# Design review: a nanobody against the methyltransferase RsmD

The target is 16S rRNA (guanine(966)-N(2))-methyltransferase RsmD from Verrucomicrobiota.

Target sequence: MRVIAGSAGGIQLVVPETEVRPTMDRVKAAIFSSLHTGIEGARVLDLFAGTGALGIEALSRGAASATFVEENRSAVMAIEQNFVRTKLRGRVRPQEVFAFLESARSNERFDIIFADPPYEKTKSGGEFTRLLLESQKLADLLEPSGLFVLEKRPSEQLIPPTLWKVVRAKTYGATEVLFLKHAGAPEEPAPPDE

Starting nanobody, numbered sequentially along the chain: QVQLVESGGGLVQAGGSLRLSCAASGFTSDDYIFAWFRRAPGKEREFVAAIRWSDGSAFYTDSVKGRFTISRDHAKNTVSLQMNSLRPEDTAVYYCAAIKLGEYSGEEDDYWGQGTRVTVSA

Predicted structure:
């Protein structure tokens, strides 16, 4: 796993010795290709941050700030190690994601939110994905023009979310990425009849 | 202010060993990571190894894992890098750095030593 572009481009990131997802560099590259100019100056929230790969890539590409929510102490230490490696810095919240969402201040806002919830071993799967999509607290953290980028398994069947509209969906092997805006996000003006 | 002084650099044959030392002073909390970076001729400074001052947990770039060992000594306020099985590609100026943890620990809070030269002959 490495930083792909920006000020820390080419720097190798710490990966956990176990449970490393193959093709993460390829999925990350595709996500950031889709975001391109939207990263510069953005306030970023990285939920289920893991080693911080998404938030760190955003910082490397010129994001103004990144907040990393991760409950696992070894993963938090990996994020801090990756700050050392890259010479980038962000805010680390060592807590469970849904607890973070409940405690978030009403005046916090982000331009881009990433979420890569762990794959569940439940019969139905997709429980974290559903909870994220149904969370009004999460929606309240995103600027009206902001973007929510959600990774999920392609096999997860979801009822269309009421809080969100999918503006792009792309599958990369074992991972599907949804790009979401507020359901009530401002629409572009209709073209003139003339 | 944190002050860092490196020592222990020199000339060594491939396969040999060196021990670098970084004497640290002026830090008042244990929320620092101490790290070694290196700059090879014509290249940018790159990460080598780091150790968390508080708990001694260490981490390394892949190319030095198993060959280099970083350690700390609370009594002497030193961080050391034991470099074994040295290769010509390890030739570089090695810098000690102190990196403060937290959301405002960017480059403004990082402290750097002057560097010590390591040359590994073929």

All structures and outcomes described here are computed predictions rather than measurements.

## CDR2 and the target helix

The first step changes F to E at position 59 of the binder, and the variant is predicted to bind more weakly than the starting design. F59, in CDR2, rests against Q81 and V84 on a target helix, whereas the glutamate variant has no reliable pose. A charged carboxylate is probably a poor substitute for a ring covering a hydrophobic valine. F59 stays.

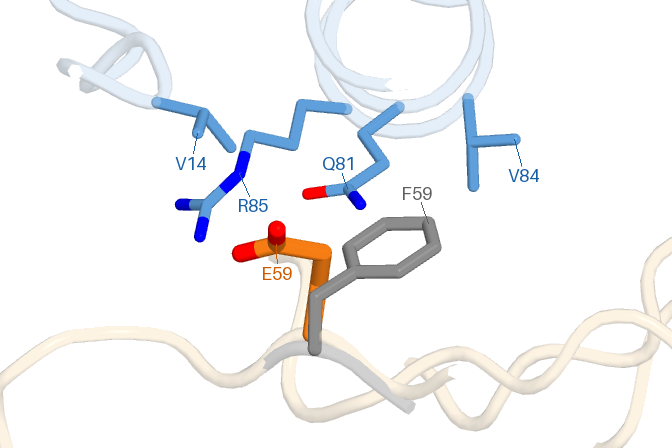
F to E at position 59, overlaid on the earlier pose, with the old side chain in gray, the new one in orange and target V14, Q81, V84 and R85 in blue. Each close-up shows one of several predicted models, with close polar atoms joined by dashes; the text follows the consensus of the predictions, so the two can differ.

With R to S at position 52, the binder's predicted hold on the target loosens. R52 of CDR2 forms a salt bridge with target E80, and the variant cannot be placed with confidence. Serine has neither the charge nor the reach for that pairing, which likely accounts for the loss. The arginine is kept.

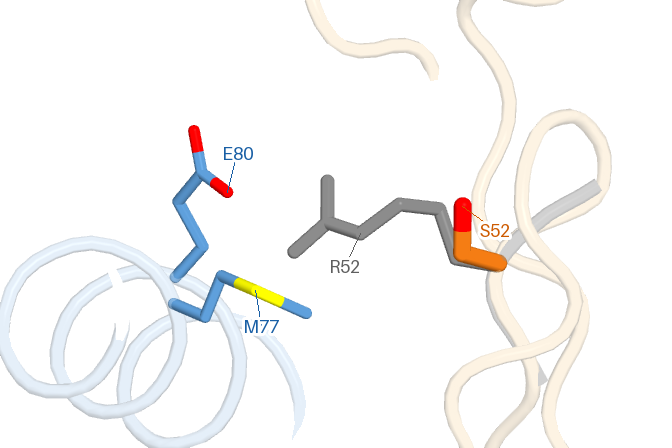
R to S at position 52, overlaid on the earlier pose beside target M77 and E80.

The next step combines A to W at position 50, S to L at position 57 and K to Q at position 100, and its computed outcome is a loss of binding. Beforehand, A50 and S57 in CDR2 only graze target V84 and M77 respectively, as K100 in CDR3 does target R89. Afterwards no dependable pose emerges. Tryptophan may be too bulky beside the helix, but no mutation is isolated, and all three are dropped.

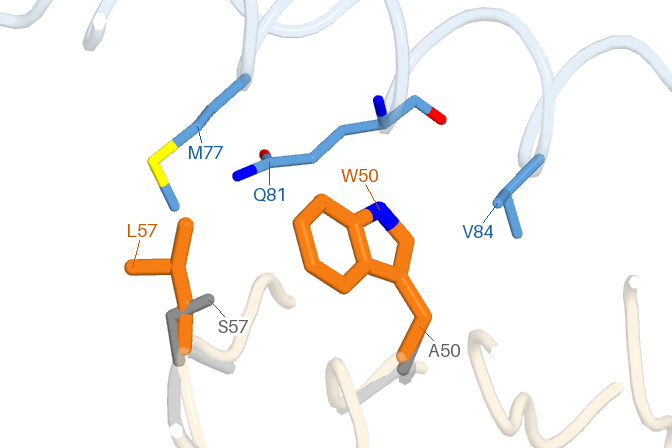
A to W at position 50 and S to L at position 57, overlaid on the earlier pose near target M77, Q81 and V84.

## The loops around target E80, V84 and R89

For L to I at position 101, predicted binding improves relative to the starting design. L101 in CDR3 has no lasting contact with the target, but I101 lies against target E80. Binder I33 also gains contact with that glutamate, and binder K100 gains a backbone hydrogen bond to target R89. Isoleucine branches closer to the backbone than leucine, which may settle the loop into a better-fitting shape. This becomes the best design so far.

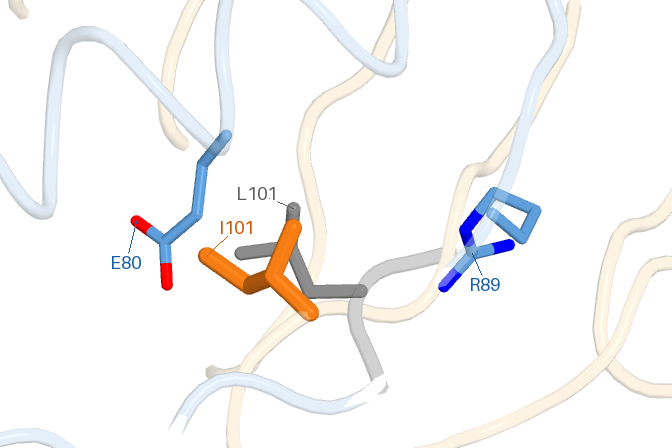
L to I at position 101, with target E80 and R89.

If we introduce I to R at position 33, E to W at position 103 and E to D at position 107, we see far looser predicted binding. I33 in CDR1 sits against target E80 and V84. In CDR3, E103 skims target R91, V92 and R93, and E107 skims target K87 and R89. The variant's placement is uncertain. Putting a charge against the target's valine is a plausible cause, though the other mutations may contribute. None is kept.

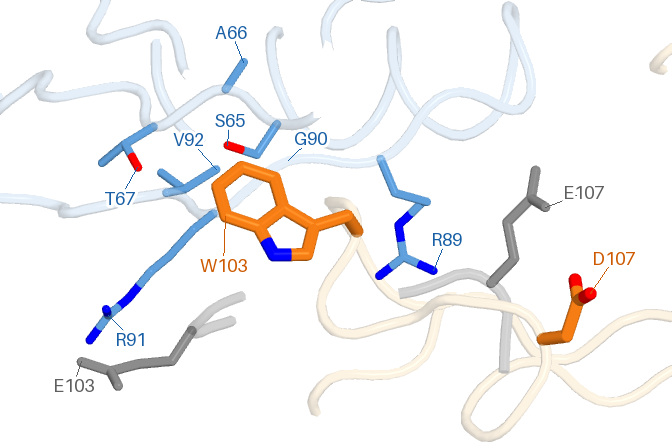
E to W at position 103 and E to D at position 107, overlaid on the earlier pose near target residues including R89, G90, R91 and V92.

Under R to S at position 52, now made in the I101 design, the modelled interface becomes far weaker. Here R52 leans on target M77 as well as pairing with target E80, and serine again leaves no trustworthy pose. A loss in both backgrounds suggests that the long, positive side chain is an anchor, and it remains.

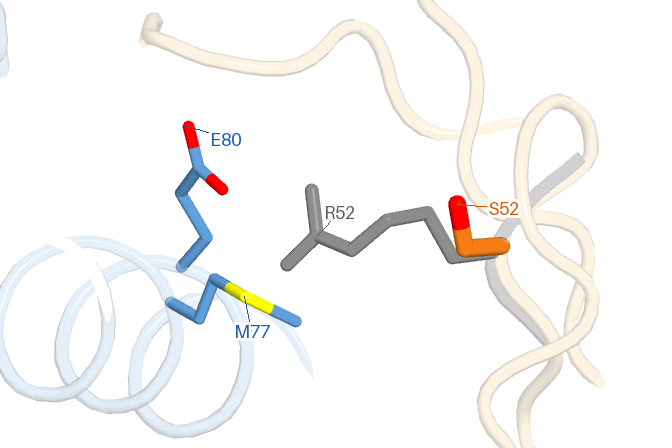
R to S at position 52, overlaid on the pose of the I101 design, with target M77 and E80.

The variant with G to F at position 102, S to A at position 105 and D to M at position 110 is predicted to be a far weaker binder than the best design so far. Among these CDR3 residues, G102 brushes target E80, S105 hydrogen-bonds to target R89, and D110 forms a salt bridge with the same arginine. The variant has no reliable pose and is discarded. Removing the arginine's polar partners could explain the loss, as could crowding where glycine stood.

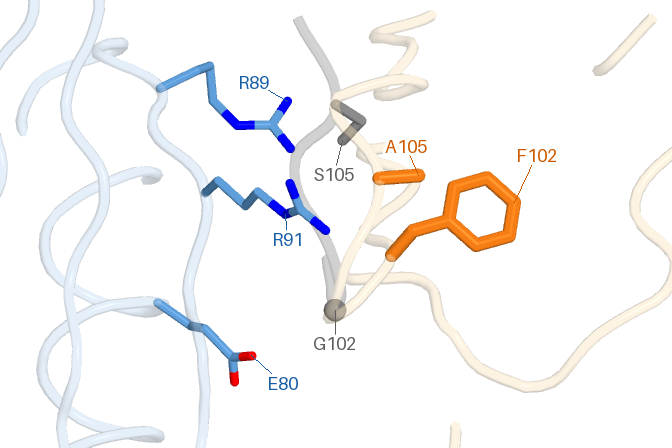
G to F at position 102 and S to A at position 105, overlaid on the earlier pose with target E80, R89 and R91.

With I to V at position 99, the predicted hold on the target tightens. I99 in CDR3 contacts target V84, while V99 meets both V84 and R89 of the target. The hydrogen bonds to target R89 from binder S105 and the K100 backbone disappear, so neither seems essential. Valine is still hydrophobic but one carbon smaller, which may let the surfaces fit more closely. V99 is carried forward with I101.

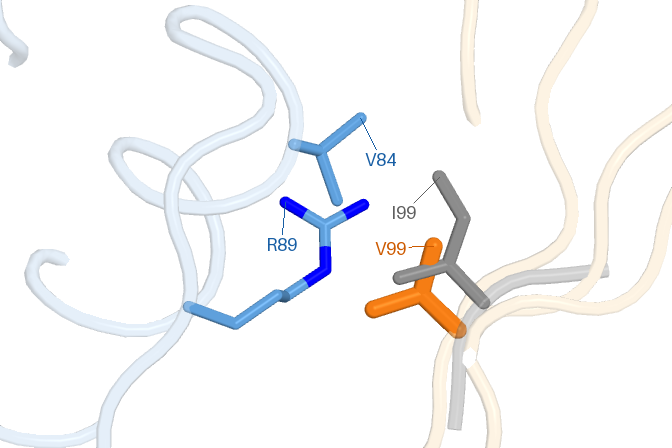
I to V at position 99, with target V84 and R89.

The computed outcome of S to T at position 105 is a loss of binding. S105 lightly touches target F83, G90, R91 and V92, whereas T105 keeps no steady contact. Elsewhere, binder K100 regains its backbone hydrogen bond to target R89, binder E103 forms a salt bridge with target R93, and binder Y104 settles against target G90. These gains leave the loss poorly explained by contacts. Threonine is not adopted.

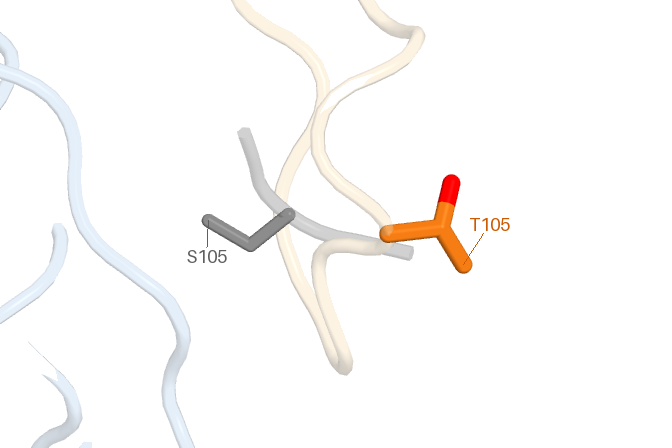
S to T at position 105, with the old binder overlaid on the new pose and no target residue near enough to draw.

For R to Q at position 52, I to L at position 101 and E to L at position 103 together, predicted binding deteriorates sharply. R52 engages target M77 and E80, I101 also rests on that glutamate, and E103 has no stable partner. The variant cannot be confidently positioned and is set aside. Earlier single mutations favor both R52 and I101, so weakened contact around target E80 is a reasonable inference.

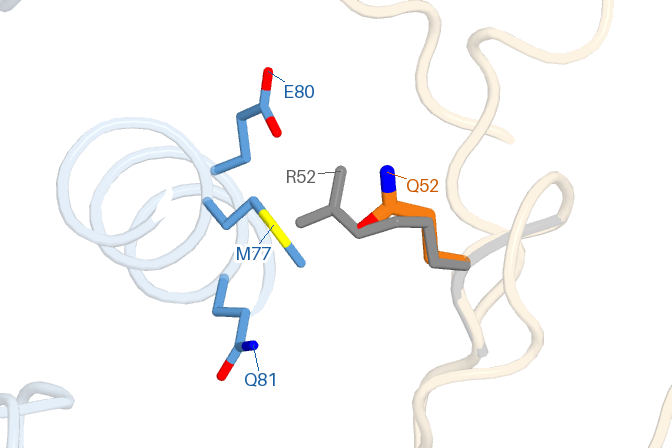
R to Q at position 52, overlaid on the earlier pose with target M77, E80 and Q81.

## The helix face from target M77 to R85

If we introduce F to Y at position 59, the prediction is much looser binding. F59 now lies across target Q81, V84 and R85, and the tyrosine variant yields no convincing pose. Only a hydroxyl is added, but it may lack room or a hydrogen-bond partner. Together with the glutamate result, this suggests a site that prefers a wholly nonpolar side chain. F59 is retained.

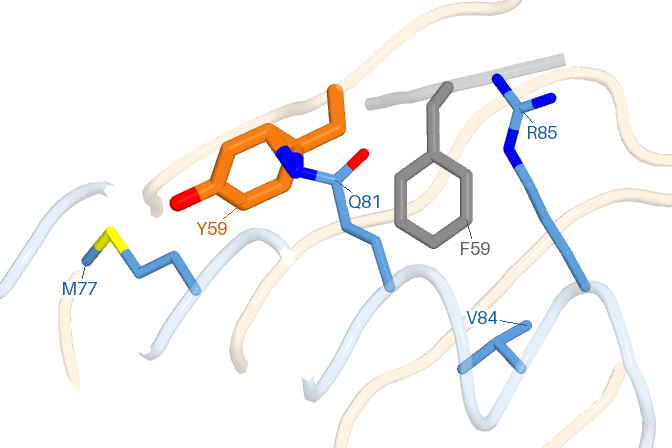
F to Y at position 59, with target M77, Q81, V84 and R85.

Under D to V at position 55, V to A at position 99 and K to R at position 100, the interface is expected to become far weaker. D55 in CDR2 only grazes target M77 and K100 has no persistent contact, but V99 fits against target V84 and R89. The variant's pose is unresolved. Alanine may be too small to fill the valine's place, although this step cannot separate the mutations. All are dropped.

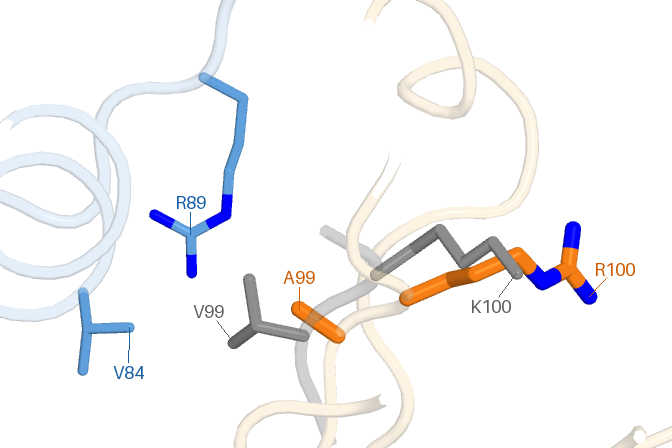
V to A at position 99 and K to R at position 100, overlaid on the earlier pose with target V84 and R89.

The variant with S to N at position 57 is about the same in predicted binding as the best design so far. S57 scarcely reaches target M77, while N57 rests against it and hydrogen-bonds to target Q81. The new bond may merely replace bonds to water, giving little net benefit. The design keeps S57.

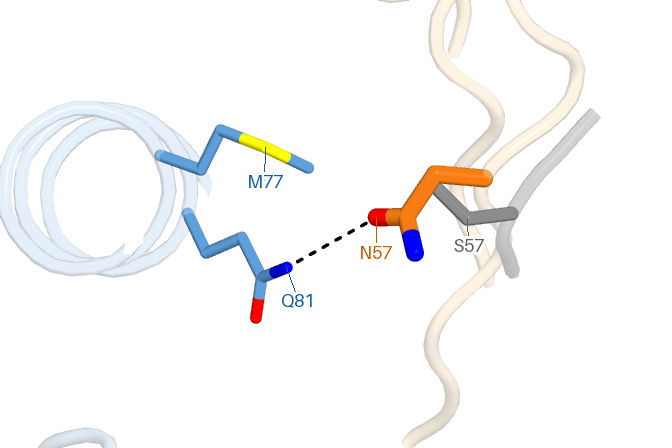
S to N at position 57, with target M77 and Q81.

## CDR3 and the target loop around G90

With D to N at position 31, K to P at position 100 and S to G at position 105, the modelled hold on the target tightens. Positions 31 in CDR1 and 100 in CDR3 make no steady target contact before or after. S105 skims target F83, G90, R91 and V92, and G105 skims only target G90 and R91, so contacts do not explain the gain. Proline might stiffen CDR3, glycine might ease a turn, and asparagine removes a negative charge, but none can be credited alone. All three enter the best design so far.

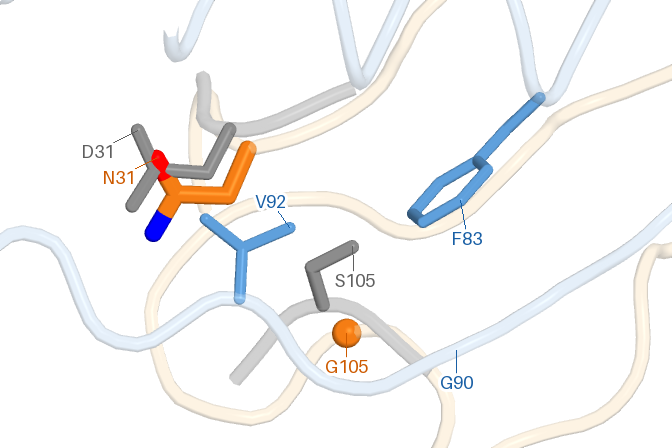
S to G at position 105 and D to N at position 31, with target F83, G90 and V92.

The predicted outcome of G to L at position 106 is a large loss of binding. G106 in CDR3 just brushes target G90, whereas L106 presses against target R89, G90 and R91. Binder G105 and E108 gain backbone hydrogen bonds to target R89, but the backbone hydrogen bond between binder framework R45 and target K87 is lost. The bulkier residue may win local contacts by shifting the binder out of a better overall fit. G106 stays.

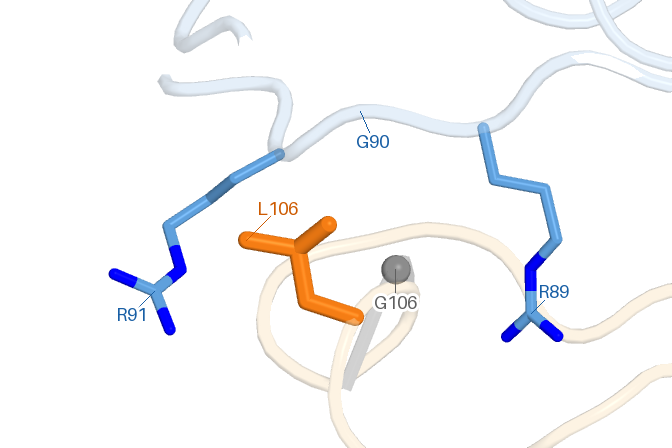
G to L at position 106, with target R89, G90 and R91.

For V to Q at position 99, computed binding deteriorates greatly relative to the best design so far. V99 nestles against target V84 and R89, while the glutamine variant has no dependable pose. A longer, polar side chain probably suits this snug, largely nonpolar spot poorly. Valine is kept.

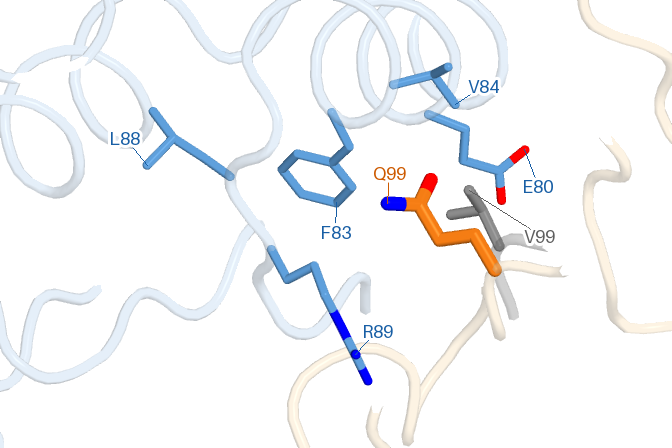
V to Q at position 99, with target E80, F83, V84, L88 and R89.

## The interface as a whole

The best design overall carries D to N at position 31, I to V at position 99, K to P at position 100, L to I at position 101 and S to G at position 105. It is predicted to bind far better than the start, with moderate confidence in the modelled interface.

Final sequence: QVQLVESGGGLVQAGGSLRLSCAASGFTSDNYIFAWFRRAPGKEREFVAAIRWSDGSAFYTDSVKGRFTISRDHAKNTVSLQMNSLRPEDTAVYYCAAVPIGEYGGEEDDYWGQGTRVTVSA

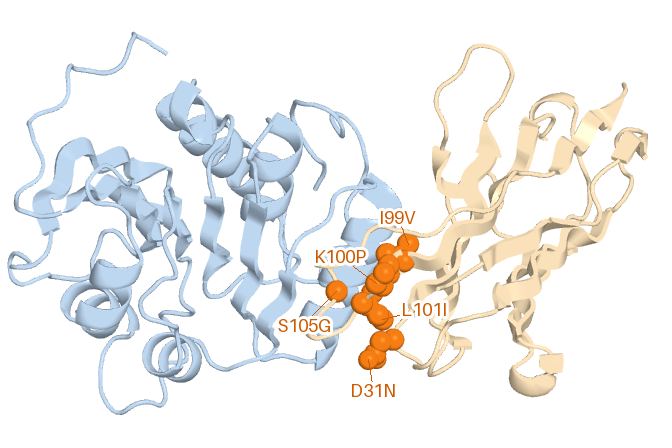
The whole final complex, with the target in pale blue, the binder in pale orange and side chains that differ from the start as orange spheres.

The predictions favor a hydrophobic cover over target V84, supplied by binder I33, F59 and V99 with framework F37 and F47. Position 59 does best with phenylalanine, and position 99 with a compact, branched hydrophobe. Around that center they favor complementary charges: binder R52 pairs with target E80, with binder I101 alongside, while binder D110 and E107 pair with target R89 and R91 respectively. Binder R45 adds its backbone hydrogen bond with target K87. Support is firmest for binder positions 52, 59, 99 and 101, since the others are never mutated alone.

Along the target loop, the predictions favor small residues at binder positions 105 and 106. They argue against adding polarity at 59 or 99, removing the arginine at 52, or adding bulk at 105 or 106, even when that bulk brings new contacts.